# A nanobody against the thioesterase YigI, step by step

The surface this nanobody covered on YigI, a medium/long-chain acyl-CoA thioesterase from Mycobacteriaceae, spanned two helices, the neighboring strands and several loops. It mixed greasy side chains with charged ones and stretches of accessible backbone.

Target sequence: MTAPQSIRELFDQLGLQEVPSPDDTLTMEMPVDERVVNTAGGLQGGLIATMADVAAGQLAARSTAFGNAIATTDLFIRYLRPIKIGPARAVAAILRTGRRSVVVQVDIYRGNDDQLAATATVNFAAIDPPA

Starting nanobody: QVQLQESGGGLVQPGGSLTLSCAASGYTKSISAMGWFRQAPGKENEGVAAIIVVSDSTTYADSVKGRFTISRDNAKDTVYLRMNSLKPEDTAIYYCASREFYSYPYNQFNYWGQGTQVTVSS

The two are predicted to dock like this:
């Protein structure tokens, strides 16, 4: 396996994927293996934040199917427990939709015991297309 | 990495029907949505219909609601656009497009087909 040439290849190699979820939510999972853990054996915190951003952004994009593109303006995350056994499972739900903004809550659960391991709020704003 | 191939365009009389298809190939497992866009002469590109791959949820432009239907063949990475009650205003090049769930900014379609002409003669 070669080094990834794009963010898509990187996420595919990490196994980040969307899985079925109730109608008003979006769920993403990521395996936990030796490539992605810190020296204490838990899933690296930046990757957990990455899961939160991607899950939230994909859910927010559904509400604007033909509208402007949206970008993350803020991500606030609180880490509660280590994730040593995968998959990590991020569940996104919209807290608020405004005219040019979306606020999404993402809760991240660990492995086979489903305990809450992190919680995030992610804000998005509409981007006007360039000229 | 993703290739999209449209088919099914052509000439049709007002009030007629036409079905477009779009086959995706290459690295299709990252596709989160597929959709149809169109560009009429002298007009900007506009969204027509989209479908979310995981849920099959659909969205339509107001101008086509009730007349057009987007659907997907779960087994074959193919989407269809059934167009009924066609009007001269529907004349355009129709493009298939796909969005990867990694796309950024979000809600951006990254891959596009070559387009297929639909002409509704008056």
């Amino acid at each position: 396996m070669t080094a990834p040439q794009s963010i898509r290849e990187l996420f595919d190699q990490l196994g980040l994927q969307e899985v079925p979820s109730p109608d008003d939510t979006l769920t993403m999972e990521m395996p936990v293996d030796e490539r992605v853990v810190n020296t204490a054996g838990g899933l690296q915190g930046g990757l957990i934040a990455t899961m939160a951003d991607v899950a939230a952004g994909q859910l927010a994009a559904r509400s604007t199917a033909f509208g402007n593109a949206i970008a993350t303006t803020d991500l606030f995350i609180r880490y509660l427990r280590p994730i040593k056994i995968g998959p990590a499972r991020a569940v996104a739900a919209i807290l608020r939709t405004g005219r040019r903004s979306v606020v999404v809550q993402v809760d991240i659960y660990r492995g086979n015991d489903d305990q809450l391991a992190a919680t995030a709020t992610v804000n998005f704003a509409a981007i006007d297309p360039p000229a | 990495q993703v290739q999209l191939q449209e088919s099914g365009g052509g000439l049709v009389q007002p009030g007629g029907s036409l079905t477009l298809s779009c086959a995706a190939s290459g690295y299709t497992k990252s596709i989160s949505a597929m959709g149809w866009f169109r560009q009429a002469p002298g007009k900007e590109n506009e969204g027509v219909a989209a479908i979310i791959v995981v849920s099959d949820s659909t969205t339509y432009a107001d101008s086509v609601k009730g007349r057009f239907t987007i659907s997907r063949d779960n087994a074959k990475d193919t989407v269809y656009l059934r167009m009924n009650s066609l009007k001269p205003e529907d004349t355009a090049i129709y493009y298939c497009a796909s969005r990867e769930f990694y796309s950024y900014p979000y809600n951006q379609f990254n891959y596009w087909g070559q387009g297929t002409q639909v002409t509704v003669s008056s």

Residues are numbered sequentially along each chain, not by an antibody scheme. All structures and outcomes here were computed, so each verdict came from a prediction and none from an assay.

At the start, the binder's CDR3 made most of the contacts, with Tyr106 lying against the target's Asp53, Val54, Gly57, Ile70 and Phe124. CDR1 reached the target's Arg8, Asp12 and Gln58, while CDR2 met Glu18, Arg62, Ala65 and Phe66.

Step 1. Introducing p.Ala50Val + p.Ile52Val + p.Glu100Val + p.Tyr104Gln lowered predicted binding. In CDR2, Ala50 had rested on the target's Phe66 and Ile52 on Arg62. In CDR3, Glu100 had grazed the target's Gln58, while Tyr104 had covered Ala71 and hydrogen-bonded to the Thr72 backbone. The variant could not be placed reliably. Losing the aromatic ring was a plausible cost, but any of the four replacements could have contributed.

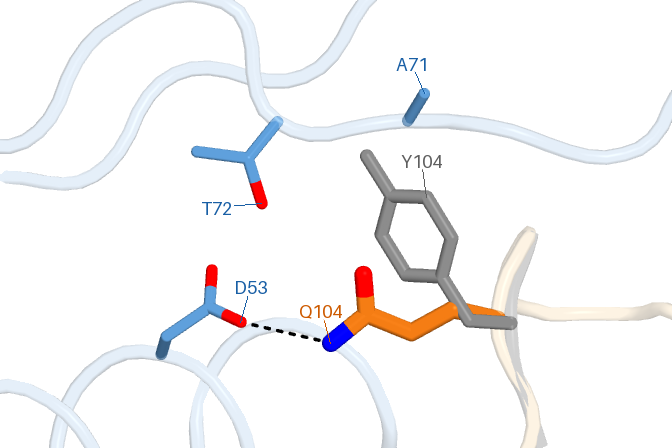
The p.Tyr104Gln site beside target Asp53, Ala71 and Thr72, with the old side chain gray, the new one orange and target residues blue. Only one of the repeated predictions is pictured each time, with dashes for its possible hydrogen bonds; the description keeps to bonds found in a majority of the models.

Step 2. In the model, p.Asn107Gly rendered the binder stickier toward the target. This CDR3 asparagine had touched the target's Ala61 and Ala65 and hydrogen-bonded to Thr64 and Gly67, whereas glycine only brushed Ala61 and Asn68. Those bonds may have been worth less than the room and backbone freedom glycine offered. The variant became the running best.

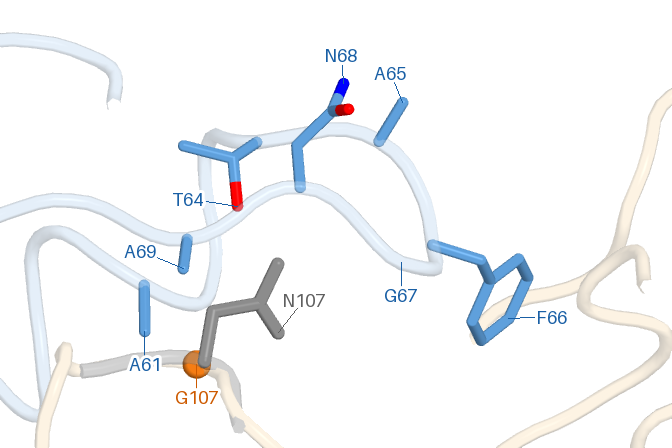
The p.Asn107Gly site with target Ala61 and the stretch from Thr64 to Ala69.

Step 3. The p.Tyr102Phe + p.Asn110Asp change hurt predicted binding. Without its hydroxyl, the CDR3 ring at 102 shifted from the target's Ile7, Arg8 and Phe11 to Phe11, Leu16 and Val54. Binder position 110 made no lasting contact either way. Elsewhere, the binder's Glu100 gained a salt bridge to target Arg8, but its Ser32 lost a hydrogen bond to Gln58. These mixed changes did not single out a cause, and the pair was dropped.

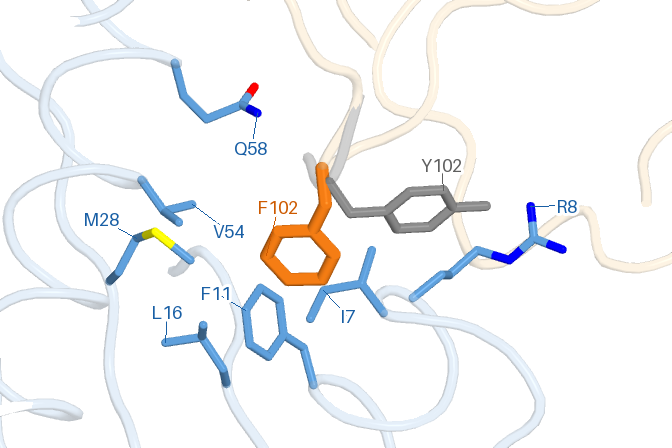
The p.Tyr102Phe site among target Ile7, Arg8, Phe11, Leu16 and Val54.

Step 4. The p.Tyr104Trp + p.Pro105Thr variant was predicted to engage the target far less strongly than the running best did. In CDR3, Tyr104 had lain on the target's Ala71, and Pro105 against Ala69 and Ile127. No dependable pose emerged. Tryptophan may have been too bulky, or threonine may have relaxed a loop that proline held in shape.

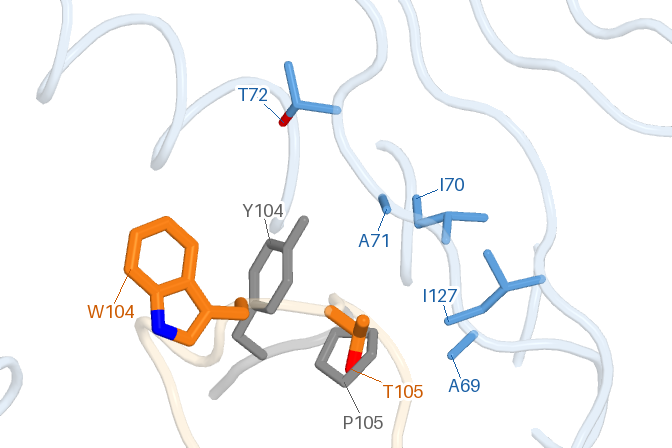
The p.Tyr104Trp + p.Pro105Thr sites near target Ala69, Ala71, Thr72 and Ile127.

Step 5. The model suggested that p.Tyr27Gln + p.Tyr102Gln greatly hindered recognition of the target. Tyr27 in CDR1 had leaned on the target's Arg8 and hydrogen-bonded to Asp12, while Tyr102 had covered Ile7, Arg8 and Phe11. The variant's position was uncertain. Glutamine can form hydrogen bonds, but probably could not replace the broad ring faces on this helix.

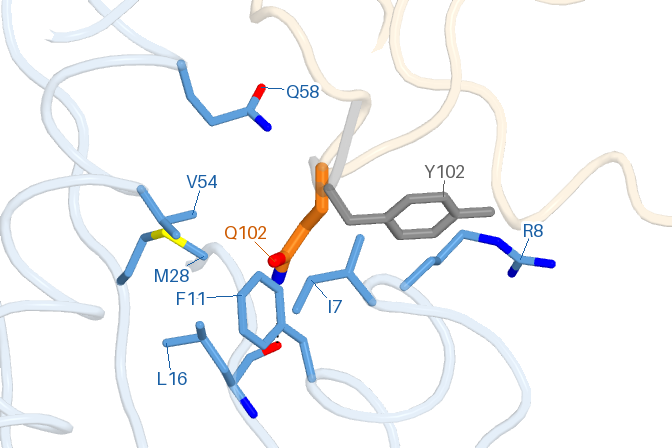
The p.Tyr102Gln site with target Ile7, Arg8 and Phe11.

Step 6. Introducing p.Ser103Thr + p.Pro105Ile sharply lowered predicted binding and left no trustworthy pose. The binder's Ser103 had only skimmed the target's Gln58, while Pro105 had sat against Ala69 and Ile127. Isoleucine preserved the greasy character, so proline's shape may have mattered, though branching at 103 could also have strained CDR3.

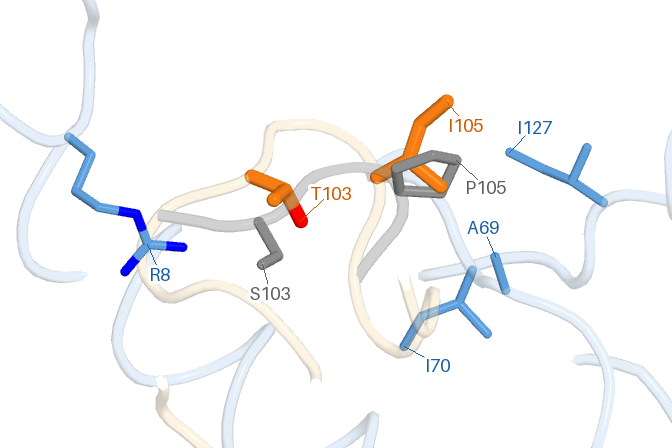
The p.Ser103Thr + p.Pro105Ile sites with target Arg8, Ala69, Ile70 and Ile127.

Step 7. In the model, p.Tyr102Arg + p.Pro105Lys rendered the binder much less sticky, again without a reliable placement. Both CDR3 rings gave way to long, positively charged chains. Charge likely suited neither the target's Ile7, Arg8 and Phe11 around 102 nor its nonpolar Ala69 and Ile127 around 105. The running best still carried only Gly107 as a replacement.

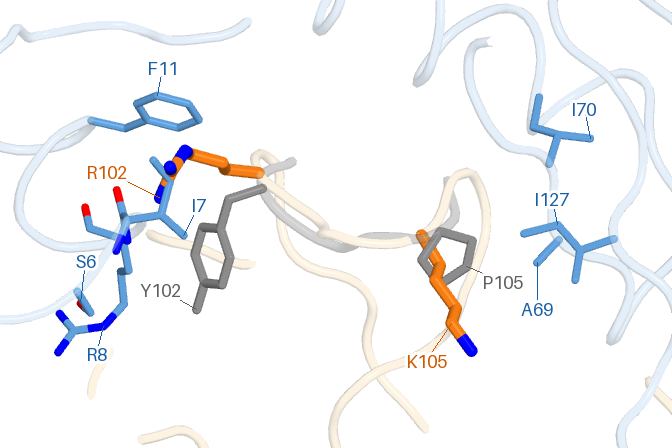
The p.Tyr102Arg + p.Pro105Lys variant laid onto the earlier design's pose, near target Ile7, Arg8, Phe11, Ala69 and Ile127.

Step 8. The p.Ser32Phe + p.Ile52Thr change helped predicted binding. In CDR1, Ser32 had offered a hydrogen bond to the target's Gln58, whereas phenylalanine spread across Glu18, Leu26 and Gln58. The smaller Thr52 kept the CDR2 contact with target Arg62. Broader coverage by the ring was a reasonable explanation, although neither replacement was tested alone. Both were carried forward.

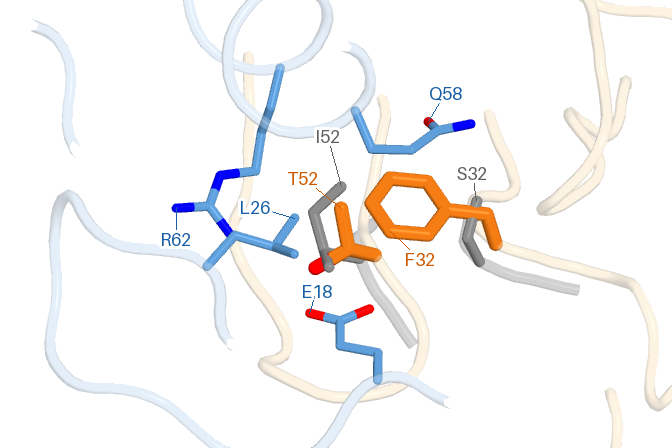
The p.Ser32Phe + p.Ile52Thr sites with target Glu18, Leu26, Gln58 and Arg62.

Step 9. The p.Phe101Leu variant was predicted to engage the target more strongly than the running best did. Leucine kept this CDR3 position's contacts with the target's Phe11, Leu16 and Met28, along with its backbone hydrogen bond to Gln58, and also reached Val54. A branched side chain apparently fitted this greasy patch better than a flat ring. Leu101 stayed.

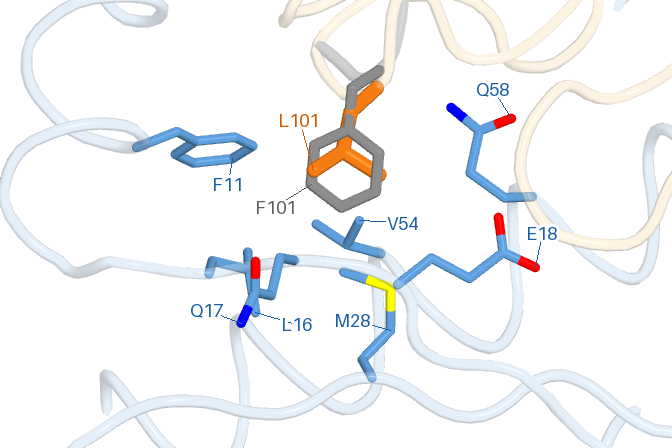
The p.Phe101Leu site among target Phe11, Leu16, Met28, Val54 and Gln58.

Step 10. The model suggested that p.Ala33Met + p.Thr52Ile severely hindered recognition. Position 33 in CDR1 had no stable target contact before or after, while Ile52 pressed more closely on the target's Arg62 than threonine had. The binder's Phe32 left Glu18, Leu26 and Gln58 for Arg62, suggesting that the added bulk displaced it. The pair was discarded.

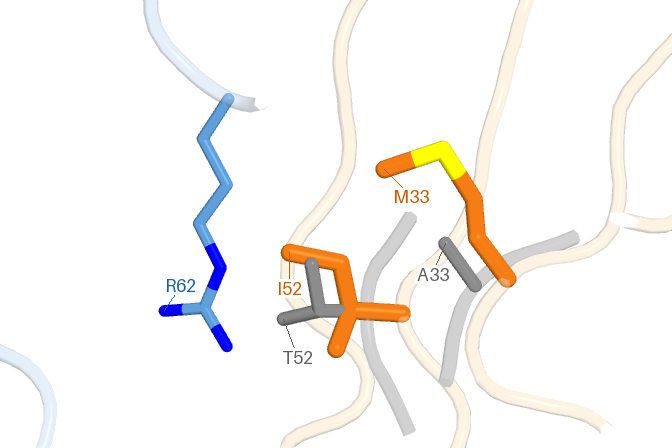
The p.Ala33Met + p.Thr52Ile sites with target Arg62.

Step 11. Introducing p.Glu100Asp left predicted binding about the same. The shorter CDR3 acid formed a salt bridge with the target's Arg8, while this position's backbone hydrogen bond to Gln58 disappeared. The exchange may simply have evened out, and the running best kept Glu100.

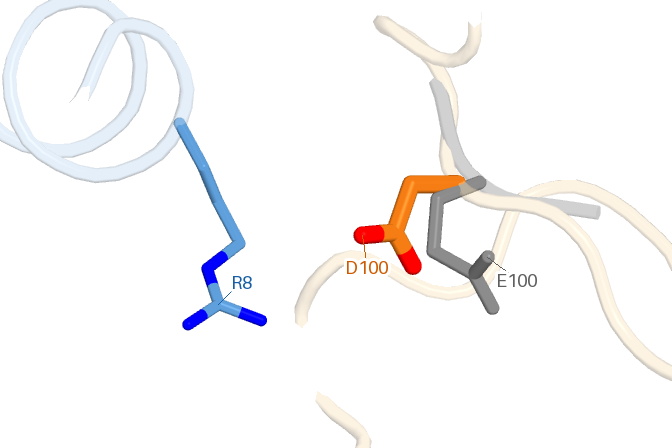
The p.Glu100Asp site with target Arg8.

Step 12. In the model, p.Glu100Asp + p.Tyr102Phe rendered the binder stickier. Asp100 now held both the salt bridge to target Arg8 and the backbone bond to Gln58. Phe102 traded Arg8 for the target's Leu16, Thr50 and Val54, keeping Ile7 and Phe11. Since Asp100 alone had been neutral, phenylalanine made the difference in this setting, perhaps by settling among nonpolar groups with no hydroxyl to bury. Its showing in step 3 suggested that the benefit depended on the accompanying residues. Both replacements were kept.

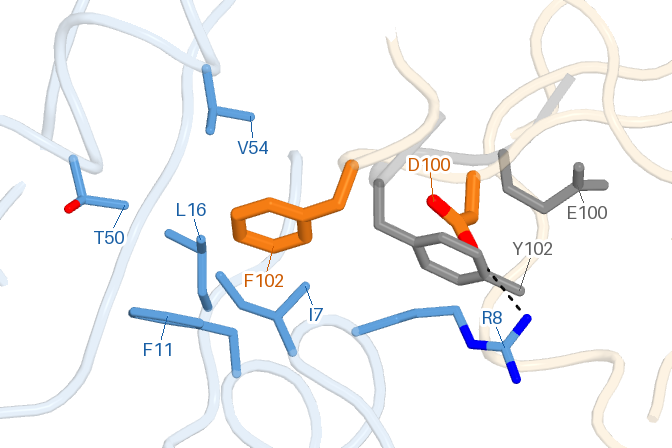
The p.Glu100Asp + p.Tyr102Phe sites with target Ile7, Arg8, Phe11, Leu16, Thr50 and Val54.

Step 13. The p.Phe32Ser + p.Phe102Tyr change hurt predicted binding. Ser32 regained its hydrogen bond to the target's Gln58 but gave up Leu26, and Tyr102 returned to Arg8, abandoning Leu16, Thr50 and Val54. Reduced nonpolar burial was the likely cost, though it could not be divided between the two sites. Both phenylalanines remained in the running best.

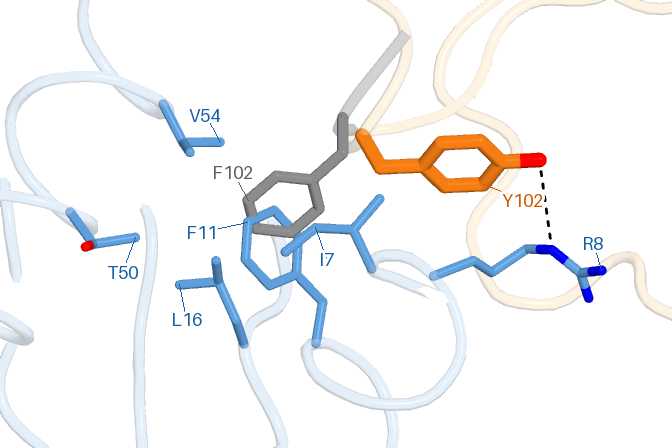
The p.Phe102Tyr site with target Ile7, Arg8, Phe11, Leu16, Thr50 and Val54.

Step 14. The p.Ala33Met + p.Val54Ile + p.Ser103Gly + p.Phe109Trp variant was predicted to engage the target more strongly than the running best did. Met33 in CDR1 and Trp109 in CDR3 both reached the target's Ala65 from previously idle positions, and Trp109 also hydrogen-bonded to its backbone. Ile54 in CDR2 retained the contacts with target Glu18, Val19 and Pro20, while Gly103, like serine, hardly met Gln58. All four were adopted, with no way to credit one. Met33 was evidently acceptable here, so the loss in step 10 may have reflected Ile52 or that particular pairing.

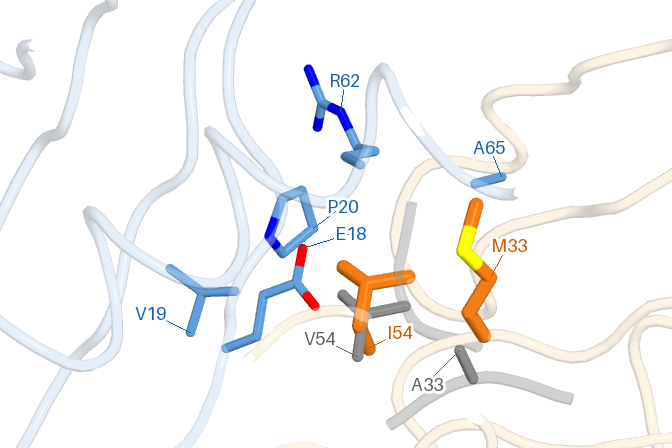
The p.Ala33Met + p.Val54Ile sites with target Glu18, Val19, Pro20, Arg62 and Ala65.

Step 15. The model suggested that p.Gly107Leu strongly hindered recognition. Glycine had lightly touched the target's Ala61 and Ala69. Leucine reached Ile70, but the binder's Phe32 lost Glu18 and Arg62, and its Thr59 lost Ala65. Together with step 2, this suggested that a side chain here disturbed the wider fit. Gly107 stayed.

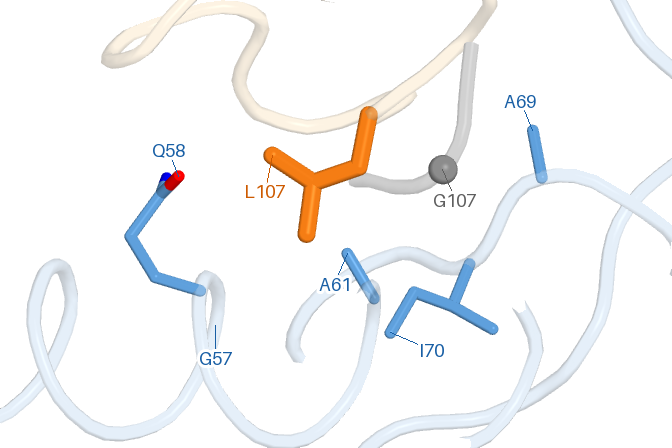
The p.Gly107Leu site near target Gly57, Gln58, Ala61, Ala69 and Ile70.

Step 16. Introducing p.Ser57Arg left predicted binding essentially intact. This CDR2 serine had only grazed the target's Arg62. Arginine formed a salt bridge with target Asp23 but also brought its positive charge against Arg62, so attraction and repulsion may have cancelled. It was not adopted.

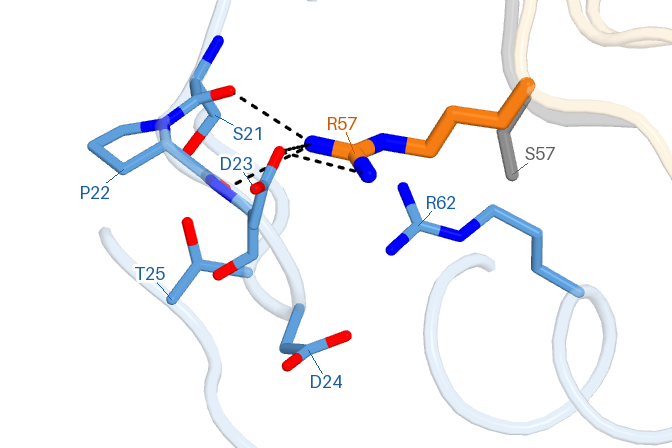
The p.Ser57Arg site beside target Asp23 and Arg62.

The best design overall came from step 14. It was predicted to bind far better than the starting nanobody, with a confidently modelled interface, and carried p.Ser32Phe + p.Ala33Met + p.Ile52Thr + p.Val54Ile + p.Glu100Asp + p.Phe101Leu + p.Tyr102Phe + p.Ser103Gly + p.Asn107Gly + p.Phe109Trp.

Final nanobody: QVQLQESGGGLVQPGGSLTLSCAASGYTKSIFMMGWFRQAPGKENEGVAAITVISDSTTYADSVKGRFTISRDNAKDTVYLRMNSLKPEDTAIYYCASRDLFGYPYGQWNYWGQGTQVTVSS

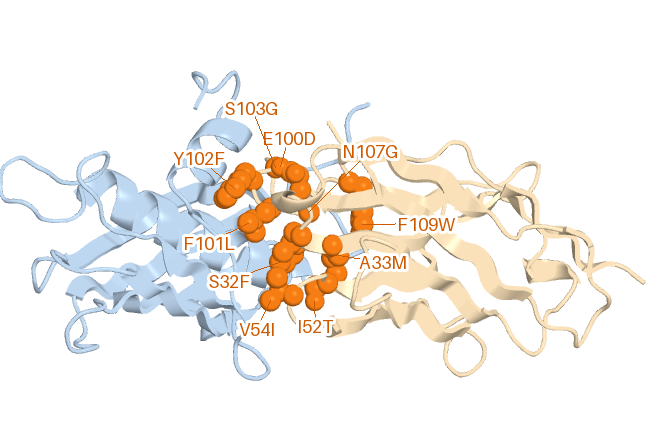
The whole final complex, with the target pale blue, the binder pale orange and side chains that differ from the start as orange spheres.

For this target, the predictions favored an interface carried by CDR3. They preferred nonpolar side chains, leucine at 101 and phenylalanine at 102 alongside Asp100, over the target's Phe11, Leu16, Met28 and Val54. The binder's Tyr104 and Pro105 covered the target's Ala69, Ala71 and Ile127, and every variant that altered either fared worse, though always with other replacements present. Tyr106, never varied, supplied broad packing and hydrogen bonds to target Asp53 and the Ile70 backbone. Position 107 did best as glycine.

Around that core, the predictions favored Phe32 paired with a small Thr52 near the target's Leu26, Gln58 and Arg62, and a group of replacements that put Met33 and Trp109 against Ala65. They argued against bulk at binder position 107, crowding around 32, 33 and 52, and glutamine or positive charge in place of the contacting rings. A new salt bridge alone brought no clear predicted gain.